The target is the Ig-like C2-type domain of mouse Semaphorin-3A.

Target sequence: PSLEERIIYGVENSSTFLECSPKSQRALVYWQFQRRNEDRKEEIRMGDHIIRTEQGLLLRSLQKKDSGNYLCHAVEHGFMQTLLKVT

Starting nanobody, numbered sequentially along its chain: QVQLQESGGGLVQAGGSLRLSCAASRSLSSGWYMNWYRQPPGMQRELVATITSYDDTIYADSVKGRFTISRDRARNTVYLQMNSLKPEDTGVYYCNALRLSEYSNGFIQYWGQGTQVTVSS

Co-folded model of the target and the binder:
């Protein structure tokens, strides 16, 4: 299986890092967020709070609303592989 | 169904500039990523730049600082401004639209037919 699942417990007002790095240089990593108890997944807006890096996603100044599932998808040549799910 | 049409390619000398356009047949609003790929001669297609539905931009290391992706939402058009062009930038440039499913683990994408960019030394 290609999916890695992790549970990461955050401390309010601290930072955490969600590591996700595809092996292929030609793959692009796309992030979605899913609130708890919801089926809908949504695109993550980057900014001062959530920062995209080459090795993953930095979540700064964690708040209770940041709780949920973070999904990292690698897409290449019509193929998508979800590499990470963080609860 | 979305049709994507690239334009703006051509022959240019090293150090020069080109602006590529990708016109979409209809509005691509929330949830769509617009991408530029290129395929150098004899090589595999590679990602060049991405613009998200929130206008965040992502660039391949080889083009950072030289290329700029942007969009005009009113014209349903995405642009790639390519400055300080080098011979290694030569290739066919493809526009790509990608939407991840909100309710499943699938996705939809569309490709343009490509536009040739040739950078002479």
């Amino acid at each position: 299986p290609s999916l890695e699942e992790r549970i990461i417990y955050g401390v309010e007002n601290s930072s955490t890092f969600l590591e996700c790095s595809p092996k292929s240089q030609r793959a692009l990593v796309y992030w979605q967020f899913q609130r708890r108890n919801e089926d809908r997944k949504e695109e993550i807006r980057m900014g001062d709070h959530i920062i995209r890096t080459e090795q993953g996603l930095l979540l700064r100044s964690l708040q209770k609303k940041d709780s949920g599932n973070y999904l990292c998808h690698a897409v290449e040549h019509g193929f998508m592989q979800t590499l990470l799910k963080v609860t | 169904q979305v049709q994507l049409q690239e334009s703006g390619g051509g022959l240019v000398q090293a150090g020069g500039s080109l602006r590529l356009s990708c016109a979409a047949s209809r509005s691509l609003s929330s949830g769509w990523y617009m991408n530029w790929y290129r395929q150098p001669p004899g090589m595999q297609r590679e990602l060049v730049a991405t613009i998200t539905s929130y206008d965040d931009t992502i660039y391949a290391d080889s083009v950072k600082g030289r290329f700029t992706i942007s969009r005009d939402r009113a014209r349903n058009t995405v642009y790639l401004q390519m400055n300080s062009l080098k011979p290694e930038d030569t290739g066919v440039y493809y526009c790509n639209a990608l939407r991840l499913s909100e309710y499943s683990n699938g996705f939809i994408q569309y490709w343009g037919q490509g536009t040739q960019v040739t950078v002479s030394s």

Every structure and binding outcome here is a computed prediction, with no measured affinity behind it.

## Mutant 1: D56E

What D56E produces is tighter predicted binding. In CDR2, the aspartate lies against target M46 and hydrogen-bonds to its backbone. The longer glutamate gives up that bond but stays on M46 and reaches target R52, forming a salt bridge that probably explains the gain. This becomes the running best.

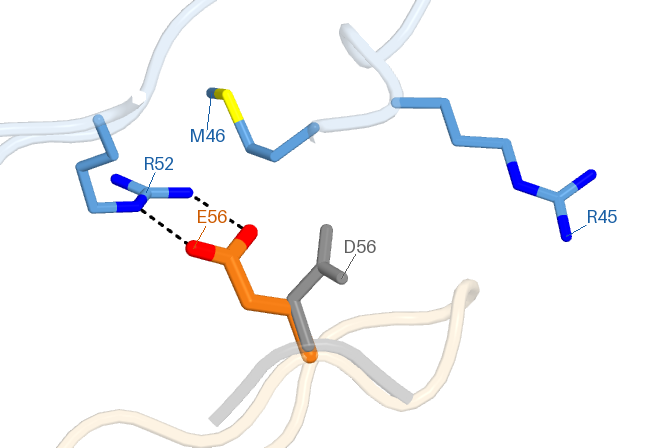
D56E beside target R45, M46 and R52, with the old side chain gray, the new one orange and target residues blue. Here and below, any dashes link polar atoms that lie close in one sampled model; the text goes by what most predictions agree on, which may be fewer bonds.

## Mutant 2: T52H, S53K, Y103R

This trio is worth a look, because it hardly moves predicted binding. In CDR2, H52 gains contact with target Y30 and R52, while K53 rests on target E43 without serine's hydrogen bonds. In CDR3, R103 trades packing on target D39 and R40 for a salt bridge to D39. Gains and losses may cancel, and none is kept.

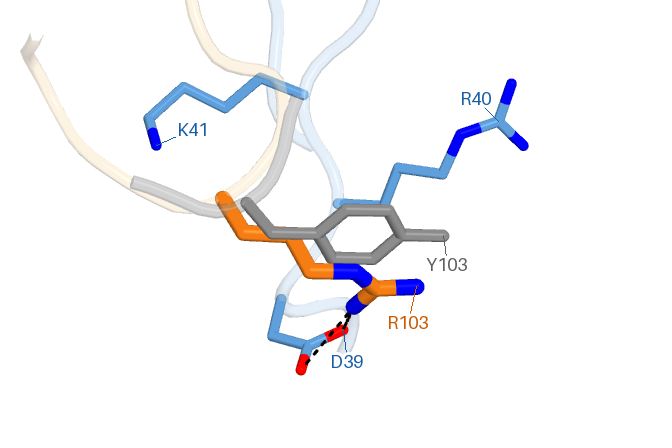
Y103R with target D39, R40 and K41.

## Mutant 3: Y54R

Should the binder carry Y54R, its affinity is expected to fall. The tyrosine lies across target E43, I44 and R45. Arginine keeps only R45, putting like charges together, and binder E56 loses its salt bridge. An uncharged ring seems a better fit.

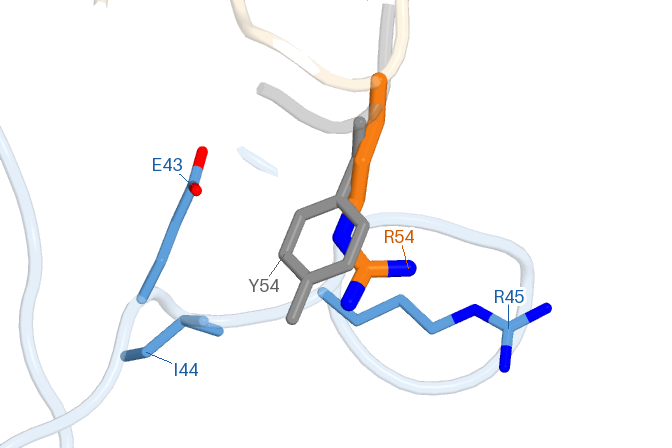
Y54R with target E43, I44 and R45.

## Mutant 4: F107Y

With F107Y, the result is tighter modelled binding. This CDR3 ring gains a hydroxyl and shifts from target G78, F79 and M80 onto V75. The contacts don't show why that helps, but the mutant becomes the running best.

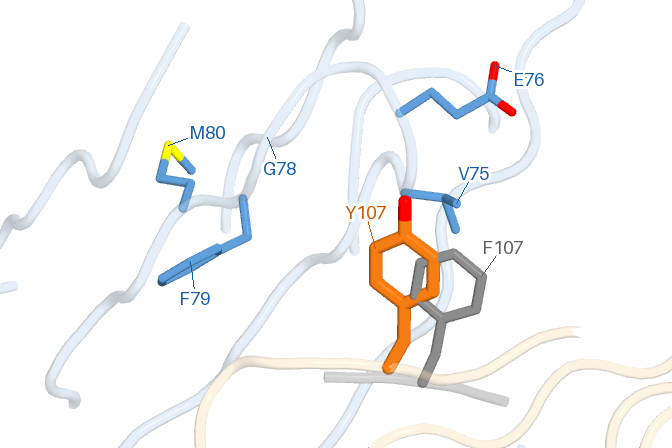
F107Y with target V75, E76, G78, F79 and M80.

## Mutant 5: N105D

N105D deserves a look, because it severely impairs predicted binding. The CDR3 asparagine sits against target F79, whereas aspartate leaves it for a salt bridge with target K41. Binder Y107 also slips off V75. An exposed salt bridge may be poor compensation for that packing.

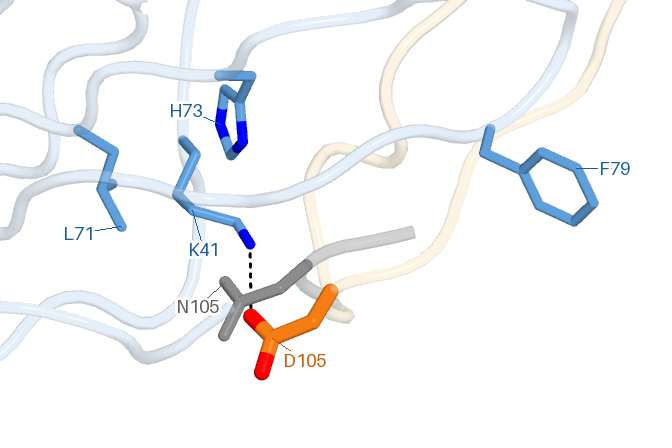
N105D with target K41, L71, H73 and F79.

## Mutant 6: Y33N

Should the binder carry Y33N, its computed affinity holds about steady. The CDR1 tyrosine packs against target Y30 and E43. Asparagine still touches Y30 and hydrogen-bonds to E43, which may make up for the missing ring. The running best keeps tyrosine.

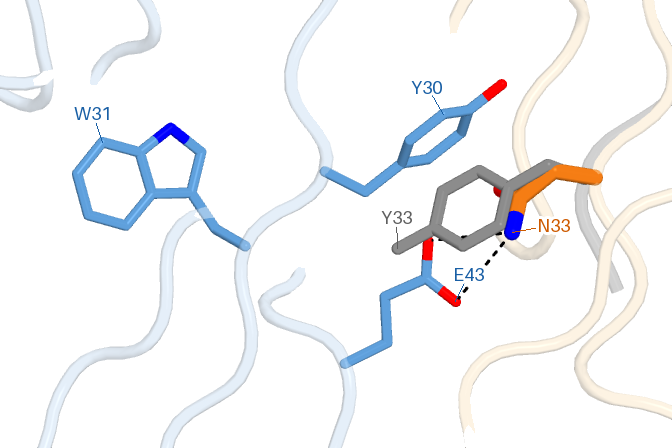
Y33N with target Y30, W31 and E43.

## Mutant 7: G31D

What G31D produces is weaker predicted binding. The CDR1 glycine only grazes target E43, and aspartate puts a negative charge beside it. Repulsion probably outweighs the new hydrogen bonds from binder Y33 and Y54.

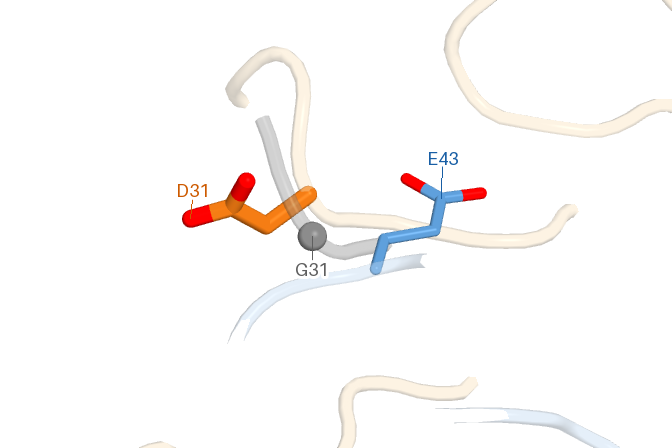
G31D with target E43.

## Mutant 8: Y54W, I58R, S104T

These replacements are worth a look, because together they sharply impair modelled binding. W54 covers the same target residues as tyrosine, and T104 keeps the backbone hydrogen bond to target K41. R58 retains isoleucine's contacts and bonds to the backbone of target V29, but brings positive charge near target R52. That is a plausible cause, though this mutant can't isolate it.

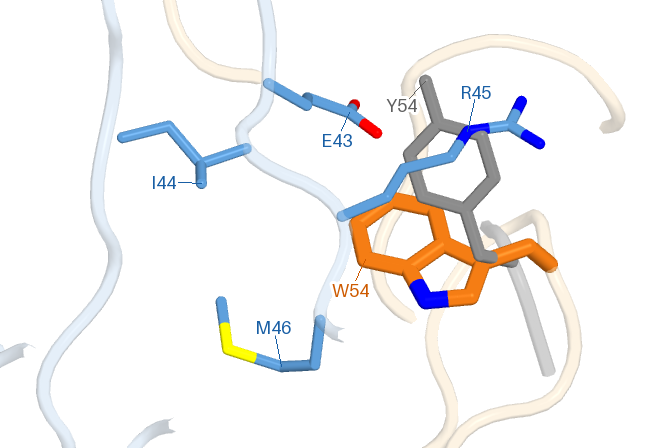
Y54W with target E43, I44, R45 and M46.

## Mutant 9: I58R

Should the binder carry I58R alone, its affinity is expected to fall steeply. The CDR2 isoleucine rests on target L28 and R52. Arginine leaves L28 and stays against R52, where charge repulsion seems costly in these surroundings. This replacement could account for the previous drop.

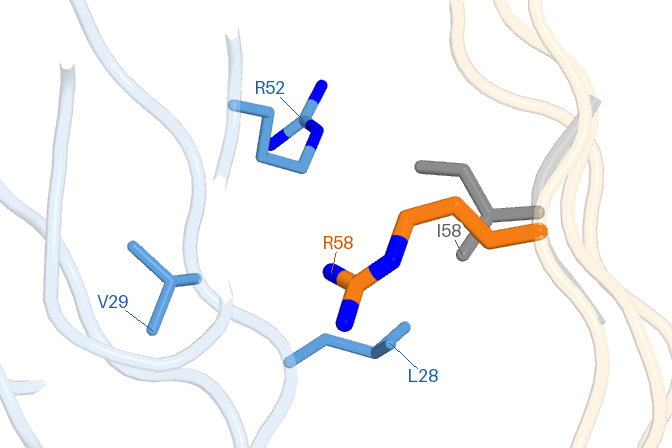
I58R with target L28, V29 and R52.

## Mutant 10: I58L

I58L leaves predicted binding essentially unaltered. Leucine also loses target L28 and stays on R52, but is neutral, which suggests that arginine's charge mattered more than the lost contact. The running best keeps isoleucine.

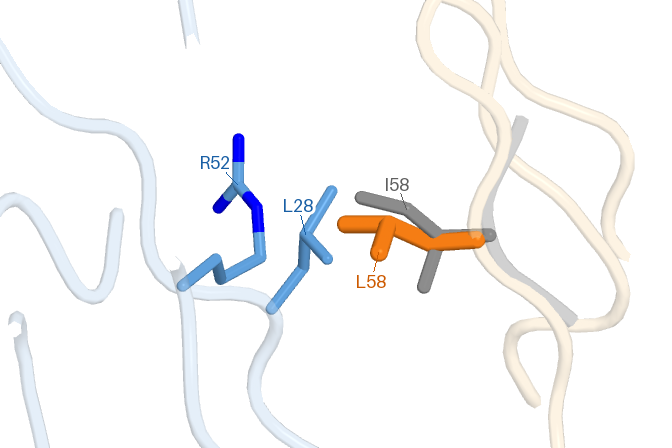
I58L with target L28 and R52.

## Mutant 11: S53A, Y107V, Q109V

This set merits a look, because it greatly impairs computed binding. A53 cannot make serine's hydrogen bond to target E43, V107 moves from target V75 to F79, and V109 loses glutamine's faint contact with V75 and E76. Losing the ring at 107 may matter, but the effects can't be separated.

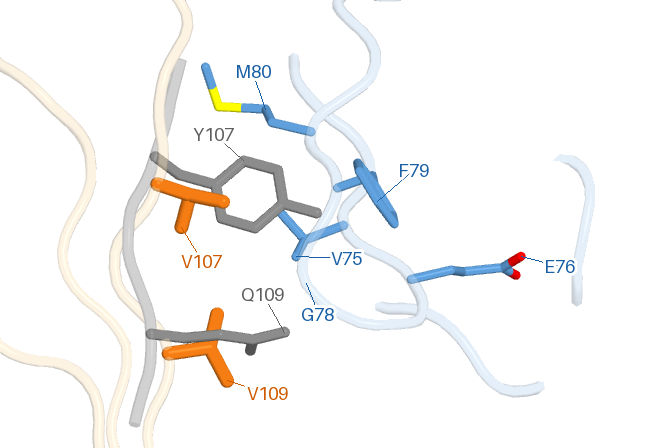
Y107V and Q109V with target V75, E76, G78, F79 and M80.

## Mutant 12: Y33N, Y54W, S104T

Should the binder carry all three, its predicted affinity rises. N33 again hydrogen-bonds to target E43. W54 gives up target I44, stays on E43 and R45, and adds a hydrogen bond to the E43 backbone, while T104 preserves the bond to target K41. Better pairing around E43 may be the reason, although Y33N alone made little difference. All three join the running best.

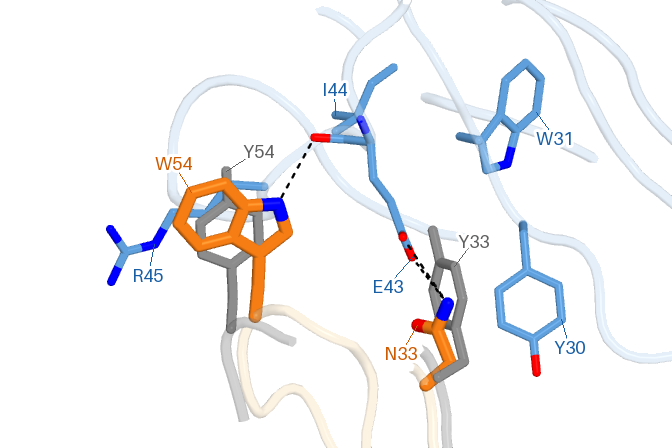
Y54W and Y33N with target Y30, W31, E43, I44 and R45.

## Mutant 13: S53V

What S53V produces is much the same modelled binding. Valine exchanges serine's hydrogen bond to target E43 for packing against it, so that bond appears dispensable. The running best is unchanged.

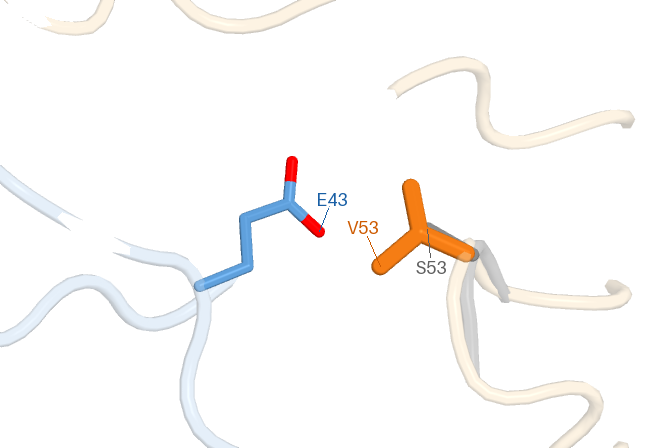
S53V with target E43.

## Mutant 14: G31S, E56R, I58V

This combination is worth a look, because it badly impairs predicted binding. No reliable bound arrangement emerges, so the new contacts are unknown. G31 was near target E43, and I58 lay on target L28 and R52. Reversing the charge of E56, the salt-bridge partner of R52, is a reasonable but unproven suspect.

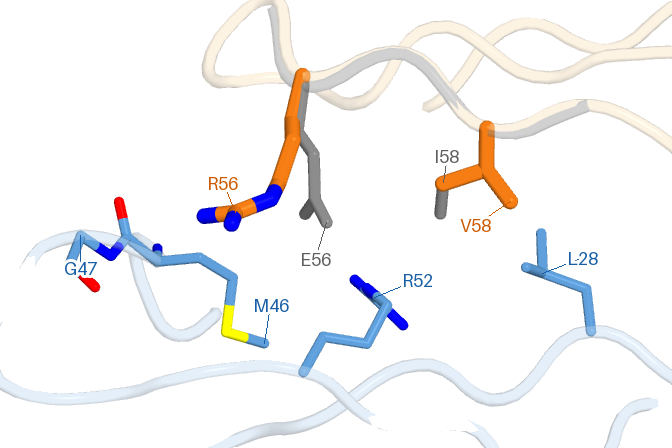
E56R and I58V, laid onto the earlier design's pose, with target L28, M46, G47 and R52.

## Mutant 15: S53D, L100F, N105Y

Should the binder carry these replacements, its computed affinity falls a long way. Its placement on the target is again uncertain. Aspartate at 53 could repel target E43, phenylalanine might crowd leucine's spot among target Y30, Q32, E43 and H73, and tyrosine adds bulk by target F79. All remain conjectures.

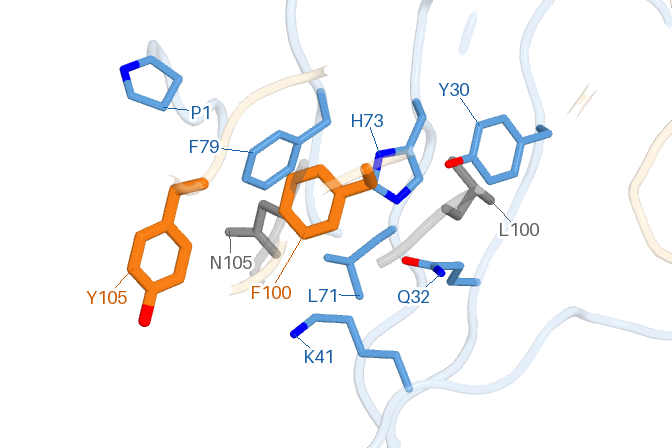
L100F and N105Y with target P1, Y30, Q32, K41, L71, H73 and F79.

## Mutant 16: N33R, E56Q, N105Y

What these three produce is far weaker predicted binding. R33 turns a hydrogen bond with target E43 into a salt bridge, and Y105 adds target L71 to its F79 contact. Both look helpful, but Q56 stays on target M46 while losing the salt bridge to R52. That loss may contribute, though the contacts don't settle it.

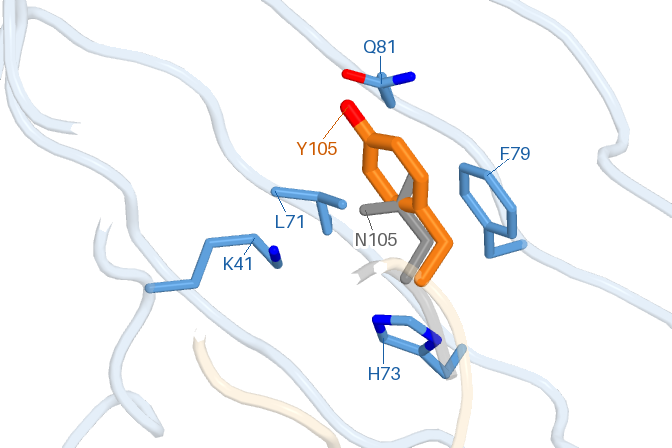
N105Y with target K41, L71, H73, F79 and Q81.

## Mutant 17: T50D, S53V, I58R

This trio is worth a look, because it improves modelled binding. In CDR2, D50 keeps threonine's contact with target L28 and adds packing and a hydrogen bond to target Y30. V53 rests on target E43. R58 leaves L28 and bonds to the backbone of target V29, still close to R52.

I58R was very costly earlier, even with that backbone bond, and S53V alone was neutral. Perhaps D50 offsets the arginine's charge, but no mutant tests it alone. All three are kept.

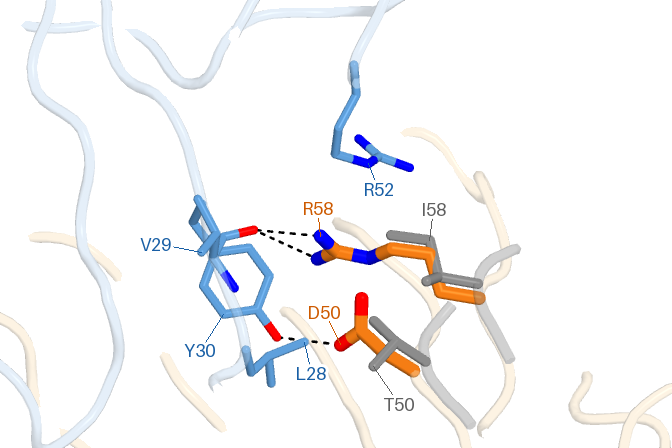
I58R and T50D with target L28, V29, Y30 and R52.

## What the target asks of a binder

Mutant 17 is the best design overall, with a confidently modelled interface and far better predicted binding than the start. It carries Y33N, T50D, S53V, Y54W, D56E, I58R, S104T and F107Y.

Final sequence: QVQLQESGGGLVQAGGSLRLSCAASRSLSSGWNMNWYRQPPGMQRELVADITVWDETRYADSVKGRFTISRDRARNTVYLQMNSLKPEDTGVYYCNALRLSEYTNGYIQYWGQGTQVTVSS

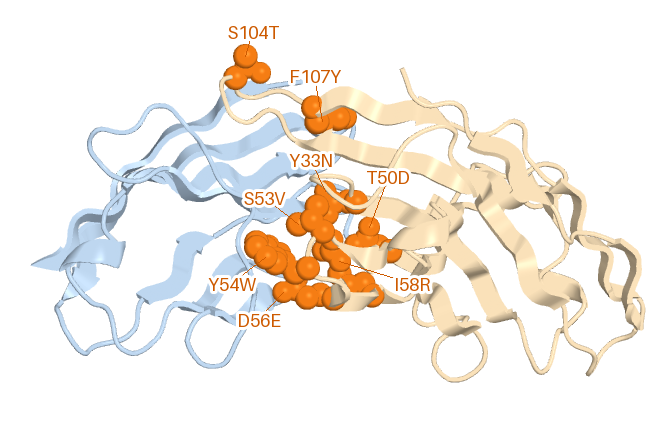
The final complex, with the target pale blue, the binder pale orange and side chains that differ from the start as orange spheres.

The predictions favor a glutamate at binder position 56 to reach target R52, an aromatic ring at 54 over target E43 and R45, and tyrosine at 107 against target V75. A neutral asparagine suits 105, beside target F79. Position 33 accepts tyrosine or asparagine, and 53 serine or valine.

The final model also surrounds target Y30 with binder N33, N35, D50, L98 and L100, while CDR3 residues 101 to 104 hold target Q32 and D39 to K41, partly through backbone bonds. Most of these were never tested singly.

The predictions disfavor aspartate at 31, near target E43, aspartate at 105, and arginine at 54, near target R45. Position 58 takes isoleucine or leucine, and arginine is favored there only in the design that also has D50 and V53. A new salt bridge is no guarantee of better predicted binding, so each charge needs judging among its neighbors.